# Fitting a minibinder to a CC/Se motif protein from Alkalihalobacterium

How can one small protein satisfy an exposed strand, hydrophobic loops and scattered charges all at once? This site on a CC/Se motif family (seleno)protein from Alkalihalobacterium presents all three. Backbone groups need hydrogen-bond partners, phenylalanine rings favor cover from water, and charged side chains are costly to bury unpaired.

Target sequence: MMIGNTNLTFHFSEKALDWVKREGKVVTVGLFESATKCCVGSVQELQVHLKKPSNSGRFSMYQYDEIVIFVEKSLTFKNNEVQFQLSKIPFFKGITATGLKRF

Starting 80-residue minibinder: SFELRVTRLYLSKEFIVYRVRIREGGREILMNAAYTPREEVINFQRINEDDYAATEEMRRRLLMELARLIREALEELARQ

Predicted structure:
């Protein structure tokens, strides 16, 4: 079943953009391990991979310059904007996404 | 059955980071999970990127354990 595309705007920090370009020009944003249901309790799960999703039917596909971005259809973002940054979190190497809309 | 191990790597008011290992039948899922208190979001990053995905029961047990550990960590921070 096709779900209509949500219009999303993407923002990359300079470091995040450089990292993604180096790592293969693909970003996937989804629920933890492609879960069919979100969340235990009030905490929102998020998982970022730098490869195409194995179950593409659950994702909408977007193009940002030379980068292909997959976003799980069930995720919603404040003002339809997604921000990618290179993680500053200790022991957590990679790209993080912010802007998730709760509820 | 599977084995689940969660070890805390970092504790602060900004980030709480855990190393997660799930093992079943000679296969292994390694990831870091980072809780950001301000946003109330857990971010996951697979360390061993492969096609072996967590089962629903693995996910359920991991998320329940992380919720418990995060609550304990937040209580610890509040005492400081």
């Amino acid at each position: 079943m096709m779900i209509g595309n949500t219009n999303l705007t993407f923002h990359f920090s300079e470091k995040a953009l450089d990292w993604v370009k180096r790592e293969g020009k693909v970003v996937t944003v989804g629920l933890f391990e492609s879960a069919t249901k979100c969340c235990v309790g009030s905490v929102q799960e998020l998982q970022v991979h730098l490869k195409k999703p194995s179950n593409s039917g659950r994702f909408s596909m977007y193009q940002y310059d030379e980068i292909v971005i997959f976003v799980e259809k069930s995720l919603t973002f404040k003002n339809n904007e997604v921000q990618f940054q290179l993680s500053k979190i200790p022991f957590f190497k990679g790209i993080t996404a912010t802007g998730l809309k709760r509820f | 059955s599977f084995e689940l191990r969660v070890t805390r790597l970092y504790l602060s008011k900004e980030f709480i980071v855990y190393r997660v290992r799930i093992r079943e039948g000679g296969r292994e899922i390694l990831m870091n999970a980072a809780y950001t208190p301000r946003e109330e979001v857990i971010n996951f990053q697979r360390i061993n990127e492969d096609d072996y995905a967590a089962t629903e029961e693995m996910r359920r047990r991991l998320l329940m354990e992380l919720a418990r550990l995060i609550r304990e960590a937040l209580e610890e921070l509040a005492r400081q």

All structures and outcomes here are computed rather than measured, so real binding may differ.

At the start, the binder's fourth strand pairs with the backbone of target Gln44 and Leu46. Its first helix and part of its sheet gather around target Phe32, while other side chains meet the target loop from Ile89 to Phe92. Each round mutates the parent, meaning the best binder so far.

## Round 1: Phe44→Ile and Gln45→Phe

Would Phe44→Ile with Gln45→Phe likely compromise the binder's hold on the target? Yes, severely, according to the prediction.

Both positions lie on the binder's fourth strand. Phe44 rests against target Phe32 and Gln47 and pairs with the backbone of target Leu46, while Gln45 touches target Phe92. The mutant cannot be placed reliably, so its contacts are unknown and neither mutation can be singled out. The parent stays.

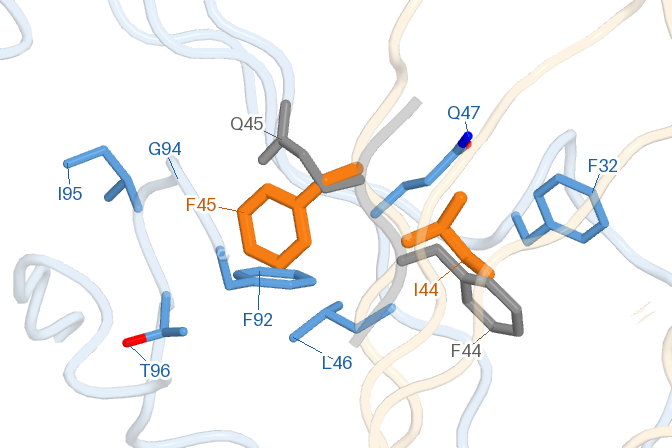
Phe44→Ile and Gln45→Phe, with old side chains in gray, new ones in orange, and target residues including Phe32, Leu46 and Phe92 in blue. Dashes in these pictures mark polar contacts in a single prediction; the text goes by what most predictions agree on, which may be fewer bonds.

## Round 2: Phe15→Leu and Met31→Ser

True or false: relative to the parent, Phe15→Leu with Met31→Ser would favor binding. False; predicted binding is far poorer, and both are discarded.

Binder Phe15 reaches from a loop to target Ile89, and binder Met31, on the third strand, lies against target Phe32. Both replacements shed hydrophobic surface, which may explain why no dependable bound arrangement emerges.

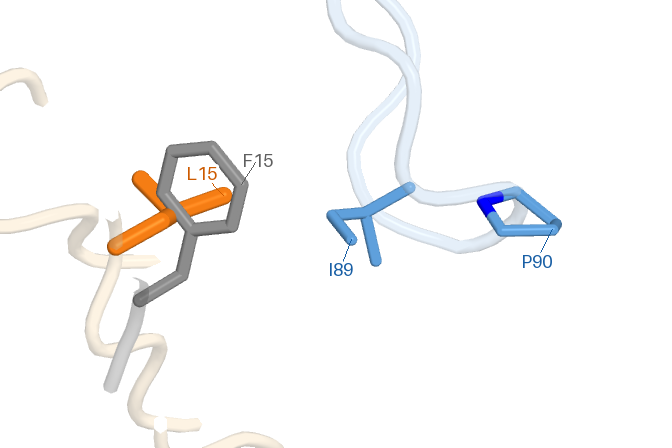
Phe15→Leu beside target Ile89 and Pro90.

## Round 3: Glu49→Pro and Asp50→Glu

Is Glu49→Pro with Asp50→Glu affinity-enhancing, affinity-reducing or neutral? It is predicted to reduce affinity, so the parent remains.

In this binder loop, Glu49 forms a salt bridge with target Lys51, which Asp50 only grazes. Pro49 has no lasting contact, but the longer Glu50 takes over the bridge and hydrogen-bonds to target His49. Elsewhere, binder Tyr35 leaves target Val43. That loss, or proline's restricted backbone, may outweigh the new bond.

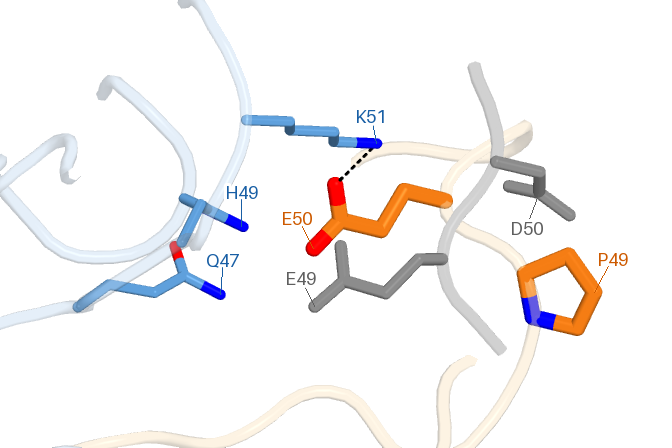
Glu49→Pro and Asp50→Glu near target Gln47, His49 and Lys51.

## Round 4: Ala34→Glu and Arg59→Ile

Would Ala34→Glu with Arg59→Ile loosen the binder's grip? Yes, the modelled grip weakens, and neither is kept.

Binder Ala34, on the third strand, nestles against target Ile89 and Phe92; glutamate instead hydrogen-bonds to target Ser87. On the binder's helix, Arg59 bonds to the backbone of target Phe32, touches target Phe32, Glu33 and Ala35, and pairs its charge with target Glu45. Isoleucine retains only the Phe32 packing.

The binder shifts, gaining contacts with target Lys78, Lys88 and Ile89 while its Leu9 and Tyr10 leave the target's Pro90–Phe91 segment. Either a charge in a greasy spot or the missing arginine could be responsible.

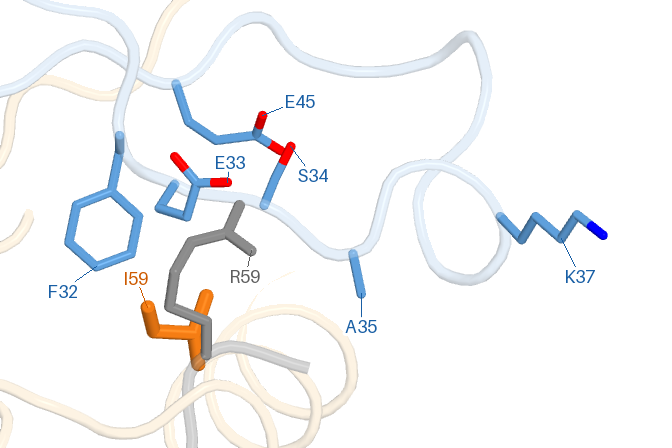
Arg59→Ile near target Phe32, Glu33, Ala35 and Glu45.

## Round 5: Arg38→Gln and Glu39→Trp

True or false: Arg38→Gln with Glu39→Trp would improve on the parent's binding. False; the pair is expected to disfavor binding and is dropped.

Binder loop position 38 has no persistent partner with either side chain. Binder Glu39 merely brushes target Arg102, whereas tryptophan settles against target Thr98. However, binder Glu49 loses its bridge to target Lys51, and binder Arg59 leaves target Ala35. The added packing apparently fails to compensate.

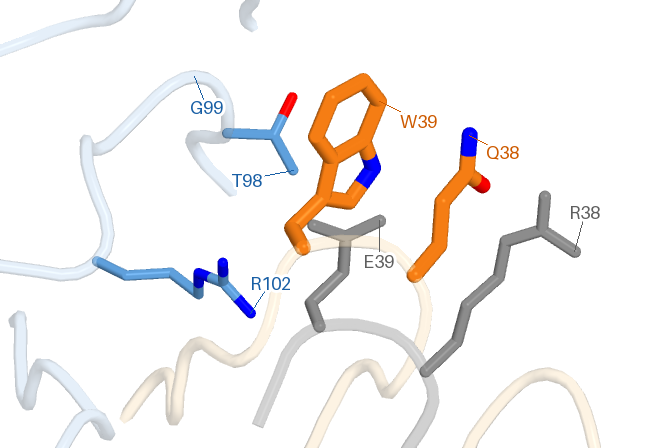
Arg38→Gln and Glu39→Trp near target Thr98, Gly99 and Arg102.

## Round 6: Ile42→Trp and Phe44→Ile

Does Ile42→Trp with Phe44→Ile enhance affinity, reduce it or leave it alone? It reduces computed affinity, and the parent stands.

On the binder's pairing strand, Trp42 trades packing with target Val43 for target Glu45, keeping the backbone bond to target Leu46 but losing that to target Gln44. Binder Ile44 still touches target Phe32 but gives up target Gln47 and Leu46. Binder Glu40 also loses its backbone bond, and binder Tyr10 and Arg46 lose contacts. Together, the new shapes seem to disturb strand pairing.

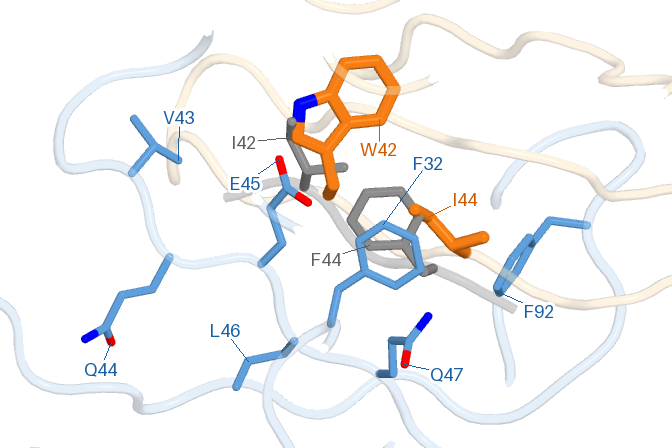
Ile42→Trp and Phe44→Ile along target Val43 to Gln47, with target Phe32 nearby.

## Round 7: Phe15→Leu

True or false: Phe15→Leu alone would favor binding. False; predicted binding deteriorates sharply, and the mutation is rejected.

With leucine replacing the ring that meets target Ile89, the binder has no trustworthy placement. This mutation is therefore enough to produce a setback like that of round 2, though the effect of Met31→Ser remains unknown. Leucine is hydrophobic too, so the ring's reach or flat face probably matters.

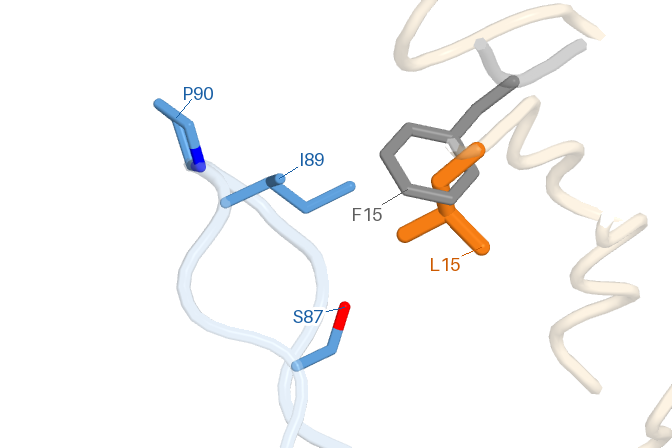
Phe15→Leu with target Ser87, Ile89 and Pro90.

## Round 8: Phe15→Tyr and Ile42→Thr

Is it true that Phe15→Tyr with Ile42→Thr would favor binding? No; modelled binding weakens, and the parent is retained.

Binder Tyr15 preserves the contact with target Ile89. Binder Thr42 keeps its backbone bonds, but this smaller, more polar side chain no longer covers target Val43. Binder Glu40 and Val41 both lose target Gln44, and binder Arg46 loses target Glu33, although binder Glu56 gains target Thr36. The losses along the strand suggest threonine is the cause, without isolating it.

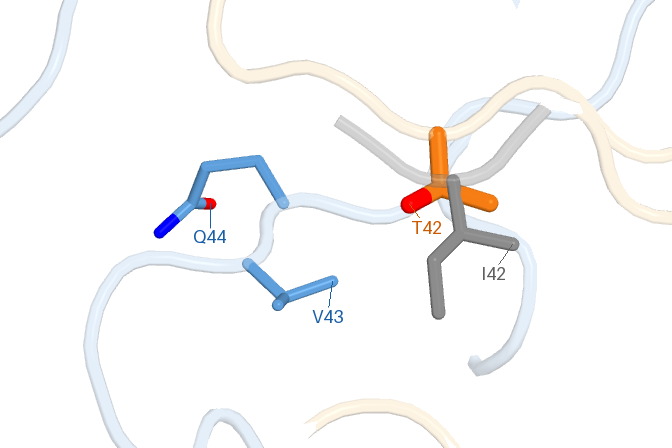
Ile42→Thr beside target Val43 and Gln44.

## Round 9: Gly26→Asn

Should Gly26→Asn be classed as affinity-enhancing, affinity-reducing or neutral? It is roughly neutral in the prediction and is not adopted.

Neither residue at this binder loop position engages the target consistently. The loop seems to tolerate losing glycine's flexibility, but the added amide brings nothing evident to the interface.

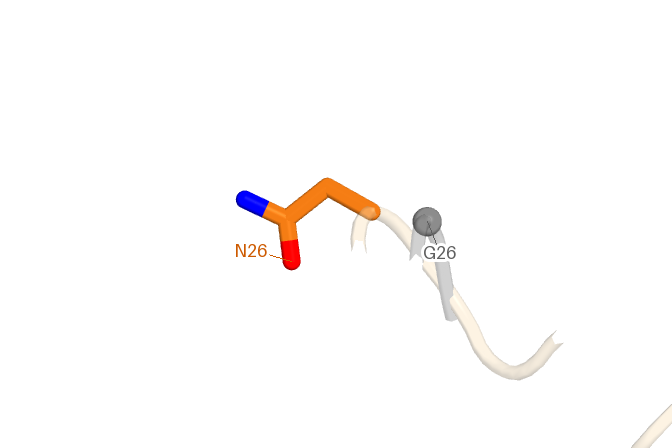
Gly26→Asn, with no target residue close enough to be drawn.

## Round 10: Glu49→Tyr and Arg59→Lys

Would Glu49→Tyr with Arg59→Lys compromise the hold? Yes, a weaker hold is expected, so both are set aside.

Uncharged Tyr49 forfeits the binder's salt bridge to target Lys51. Binder Lys59 stays positive yet keeps only the packing against target Phe32, perhaps because it lacks arginine's broad hydrogen-bonding head. Binder Phe44 also loses target Gln47, and binder Arg46 loses target Glu33. Either mutation could contribute.

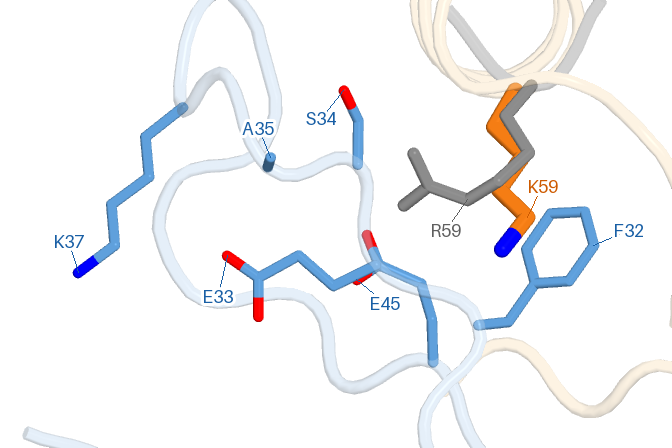
Arg59→Lys near target Phe32, Glu33, Ala35 and Glu45.

## Round 11: Val41→Ala

True or false: Val41→Ala would favor binding over the parent. False; it is predicted to disfavor binding, and valine stays.

Binder Val41 leans on target Gln44, while the shorter alanine finds no stable partner. Neighboring binder Glu40 loses its backbone bond to that glutamine, and binder Asn32 and Tyr35 lose packing with target Phe92 and Val43, respectively. Valine's branched side chain favors strands and may steady this whole edge.

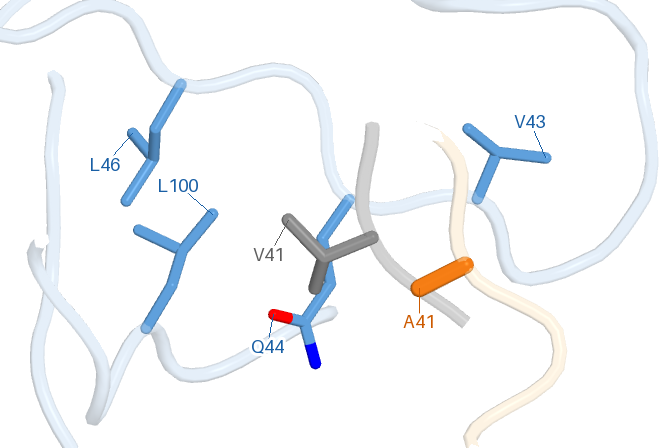
Val41→Ala among target Val43, Gln44, Leu46 and Leu100.

## Round 12: Leu9→Ile and Phe15→Tyr

Is Leu9→Ile with Phe15→Tyr enhancing, reducing or neutral for affinity? Computed affinity is about unchanged, so the parent continues.

On the binder's first strand, Ile9 meets target Phe91 as leucine does. Binder Tyr15 keeps target Ile89 and adds target Pro90. Binder Ile42 gains target Glu45, while binder Glu49 loses target Lys51. Compared with round 7, this suggests that position 15 tolerates a change that preserves its ring.

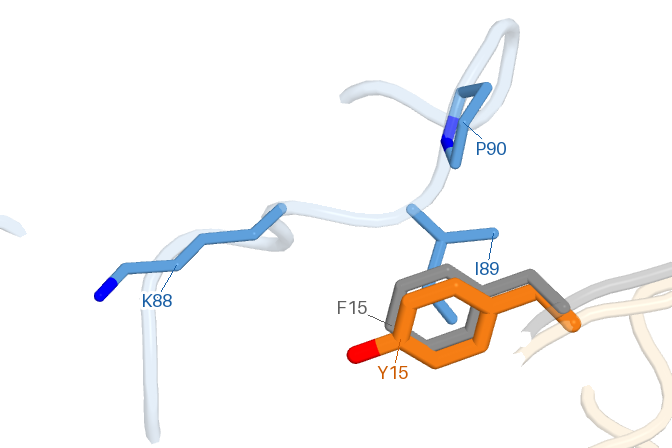
Phe15→Tyr beside target Lys88, Ile89 and Pro90.

## Round 13: Ala53→Leu and Leu63→Gln

Would Ala53→Leu with Leu63→Gln likely weaken the hold? Unlikely; the predicted hold tightens, and this variant becomes the parent.

Binder loop position 53 only skims the target before and after. On the binder's helix, Leu63 contacts target Phe32, Val40 and Glu45, whereas glutamine hydrogen-bonds to that glutamate. An amide plausibly suits a carboxylate neighbor better than a hydrocarbon does. Binder Phe15 also gains target Lys88, and binder Val17 gains target Pro90 and Phe91. The two mutations' contributions cannot be separated here.

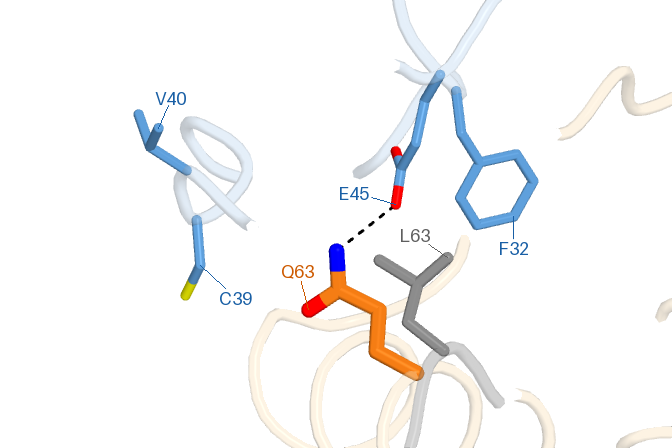
Leu63→Gln near target Phe32, Val40 and Glu45.

## Round 14: Phe15→Met and Arg59→Lys

True or false: Phe15→Met with Arg59→Lys would favor binding relative to the new parent. False; modelled binding is much worse, and neither carries forward.

In this parent, binder Phe15 spans target Lys88, Ile89 and Pro90, and binder Arg59 rests on target Phe32. The mutant's position is too uncertain to assign contacts. Losing the ring fits the pattern of round 7, although lysine may add to the damage.

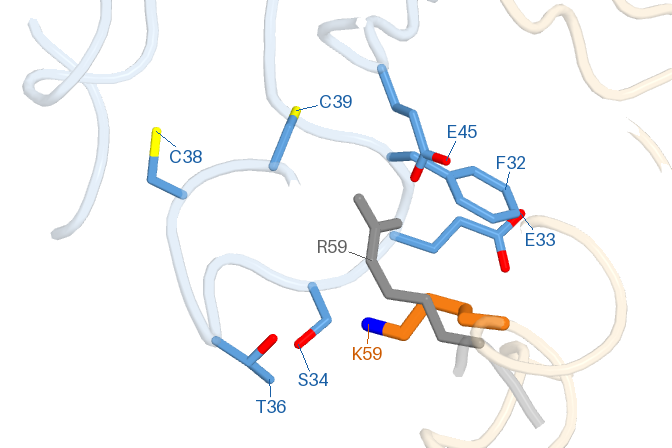
Arg59→Lys with target Phe32, Glu33 and Glu45.

## Round 15: Met31→Tyr and Asn43→Lys

How should Met31→Tyr with Asn43→Lys be classified for affinity? As strongly affinity-reducing in the prediction, leaving the parent in place.

Binder Tyr31 maintains methionine's contact with target Phe32. On the binder's fourth strand, Asn43 fits against target Ile89 and Phe92, which lysine scarcely reaches. The binder moves, its Tyr35 leaves target Val43, and its Glu40 loses target Gln44 and Arg102. A long, charged side chain may suit this hydrophobic patch poorly, though tyrosine's bulk could also drive the movement.

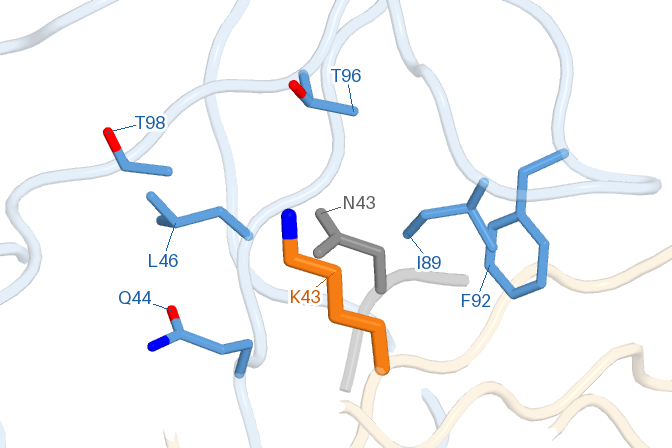
Asn43→Lys among target Leu46, Ile89 and Phe92.

## Round 16: Ala34→Asn and Glu56→Val

Would Ala34→Asn with Glu56→Val compromise the grip? Yes, the computed grip suffers greatly, and the pair is discarded.

Binder Ala34 tucks against target Ile89 and Phe92, while binder Glu56, on the helix, has no regular target partner. No reliable complex is obtained for the mutant. As in round 4, a larger polar residue may fit badly at position 34, but neither round tests that alone.

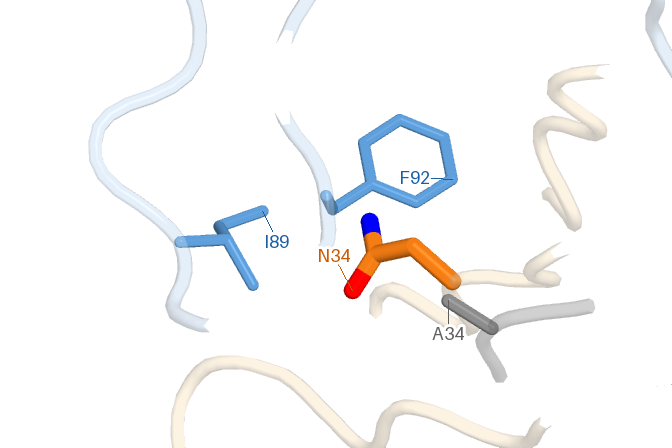
Ala34→Asn beside target Ile89 and Phe92.

## Round 17: Asn32→Tyr and Ala54→Ile

True or false: Asn32→Tyr with Ala54→Ile would favor binding. True; predicted binding improves, and both enter the parent.

On the binder's third strand, Asn32 hydrogen-bonds to the backbone of target Phe91 and touches target Phe92. Tyrosine gives up that bond and lies against both phenylalanines. In a binder loop, Ala54 hardly reaches target Glu33, whereas isoleucine presses on target Phe32 and Glu33. Fuller coverage of the target's rings is a plausible explanation, through either mutation or both.

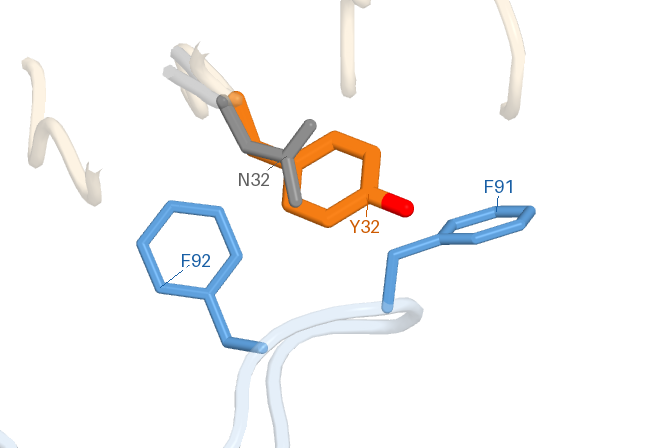
Asn32→Tyr beside target Phe91 and Phe92.

## Round 18: Glu40→Phe

Is Glu40→Phe affinity-enhancing, affinity-reducing or neutral? It is expected to enhance affinity, and it is carried forward.

Binder Glu40, on the fourth strand, bonds through its backbone to target Gln44, but in this parent it lacks its original salt bridge to target Arg102. Phenylalanine preserves the backbone bond and adds packing against that arginine. Rings can lie along arginine's chain or flat charged head, which may serve better here than an unpaired carboxylate.

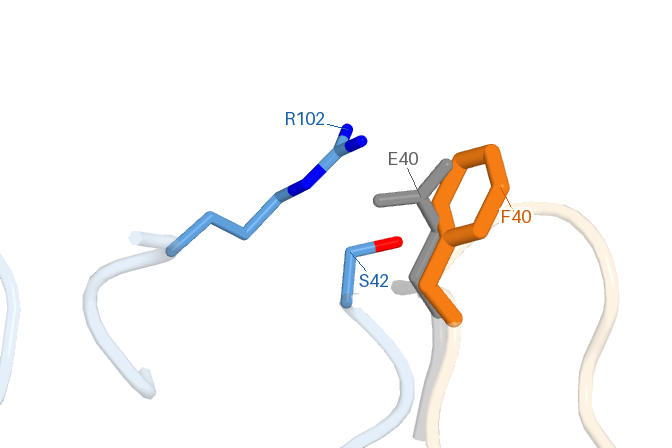
Glu40→Phe near target Ser42 and Arg102.

## Round 19: Leu53→Gln

Would Leu53→Gln likely compromise the hold? Unlikely; the modelled hold stays about the same, and the parent keeps leucine.

Neither side chain at this binder loop position makes lasting contact with the target. That indifference hints that Leu63→Gln matters more in round 13, although the parent has changed since then.

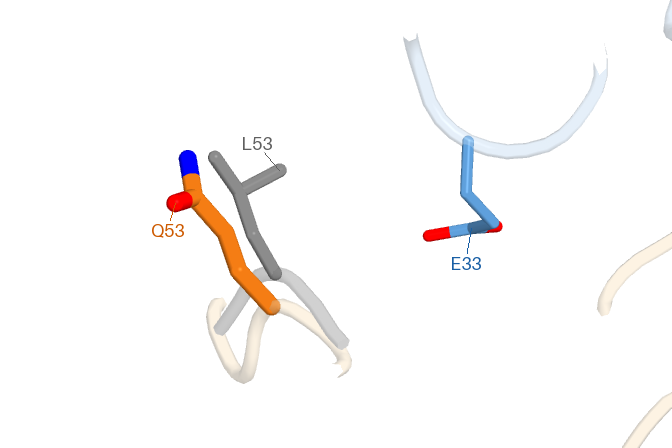
Leu53→Gln near target Glu33.

## What this target wants from a binder

The best design is the round 18 variant, carrying Asn32→Tyr, Glu40→Phe, Ala53→Leu, Ala54→Ile and Leu63→Gln. It is predicted to be far better than the start, with a confidently modelled interface.

Final sequence: SFELRVTRLYLSKEFIVYRVRIREGGREILMYAAYTPREFVINFQRINEDDYLITEEMRRRLQMELARLIREALEELARQ

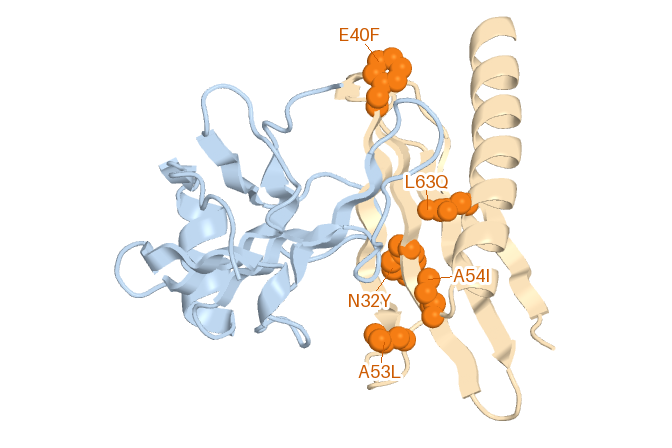
The final complex, with the target in pale blue, the binder in pale orange, and side chains that differ from the start as orange spheres.

The predictions favor a binder strand paired with target Gln44 and Leu46, carrying branched Val41 and Ile42 and aromatic Phe44. A ring at binder position 40 adds packing against target Arg102.

Toward the target's Ile89–Phe92 loop, they favor an aromatic residue at binder position 15. Paired mutations also support tyrosine at 32, small alanine at 34 and uncharged asparagine at 43. Around target Phe32, Glu33 and Glu45, the preferred binder combines hydrophobic Met31, Ile54 and Leu62 with hydrogen-bonding Arg59 and Gln63. Binder Arg46 and Glu49 supply salt bridges to target Glu33 and Lys51, while binder positions 26 and 53 tolerate the changes tried.

The predictions argue most directly against removing the binder's ring at 15 or trimming its Val41. With less certainty about individual causes, they also discourage reshaping binder positions 42 and 44, placing larger polar or charged groups at 34 and 43, and replacing Arg59, even with lysine.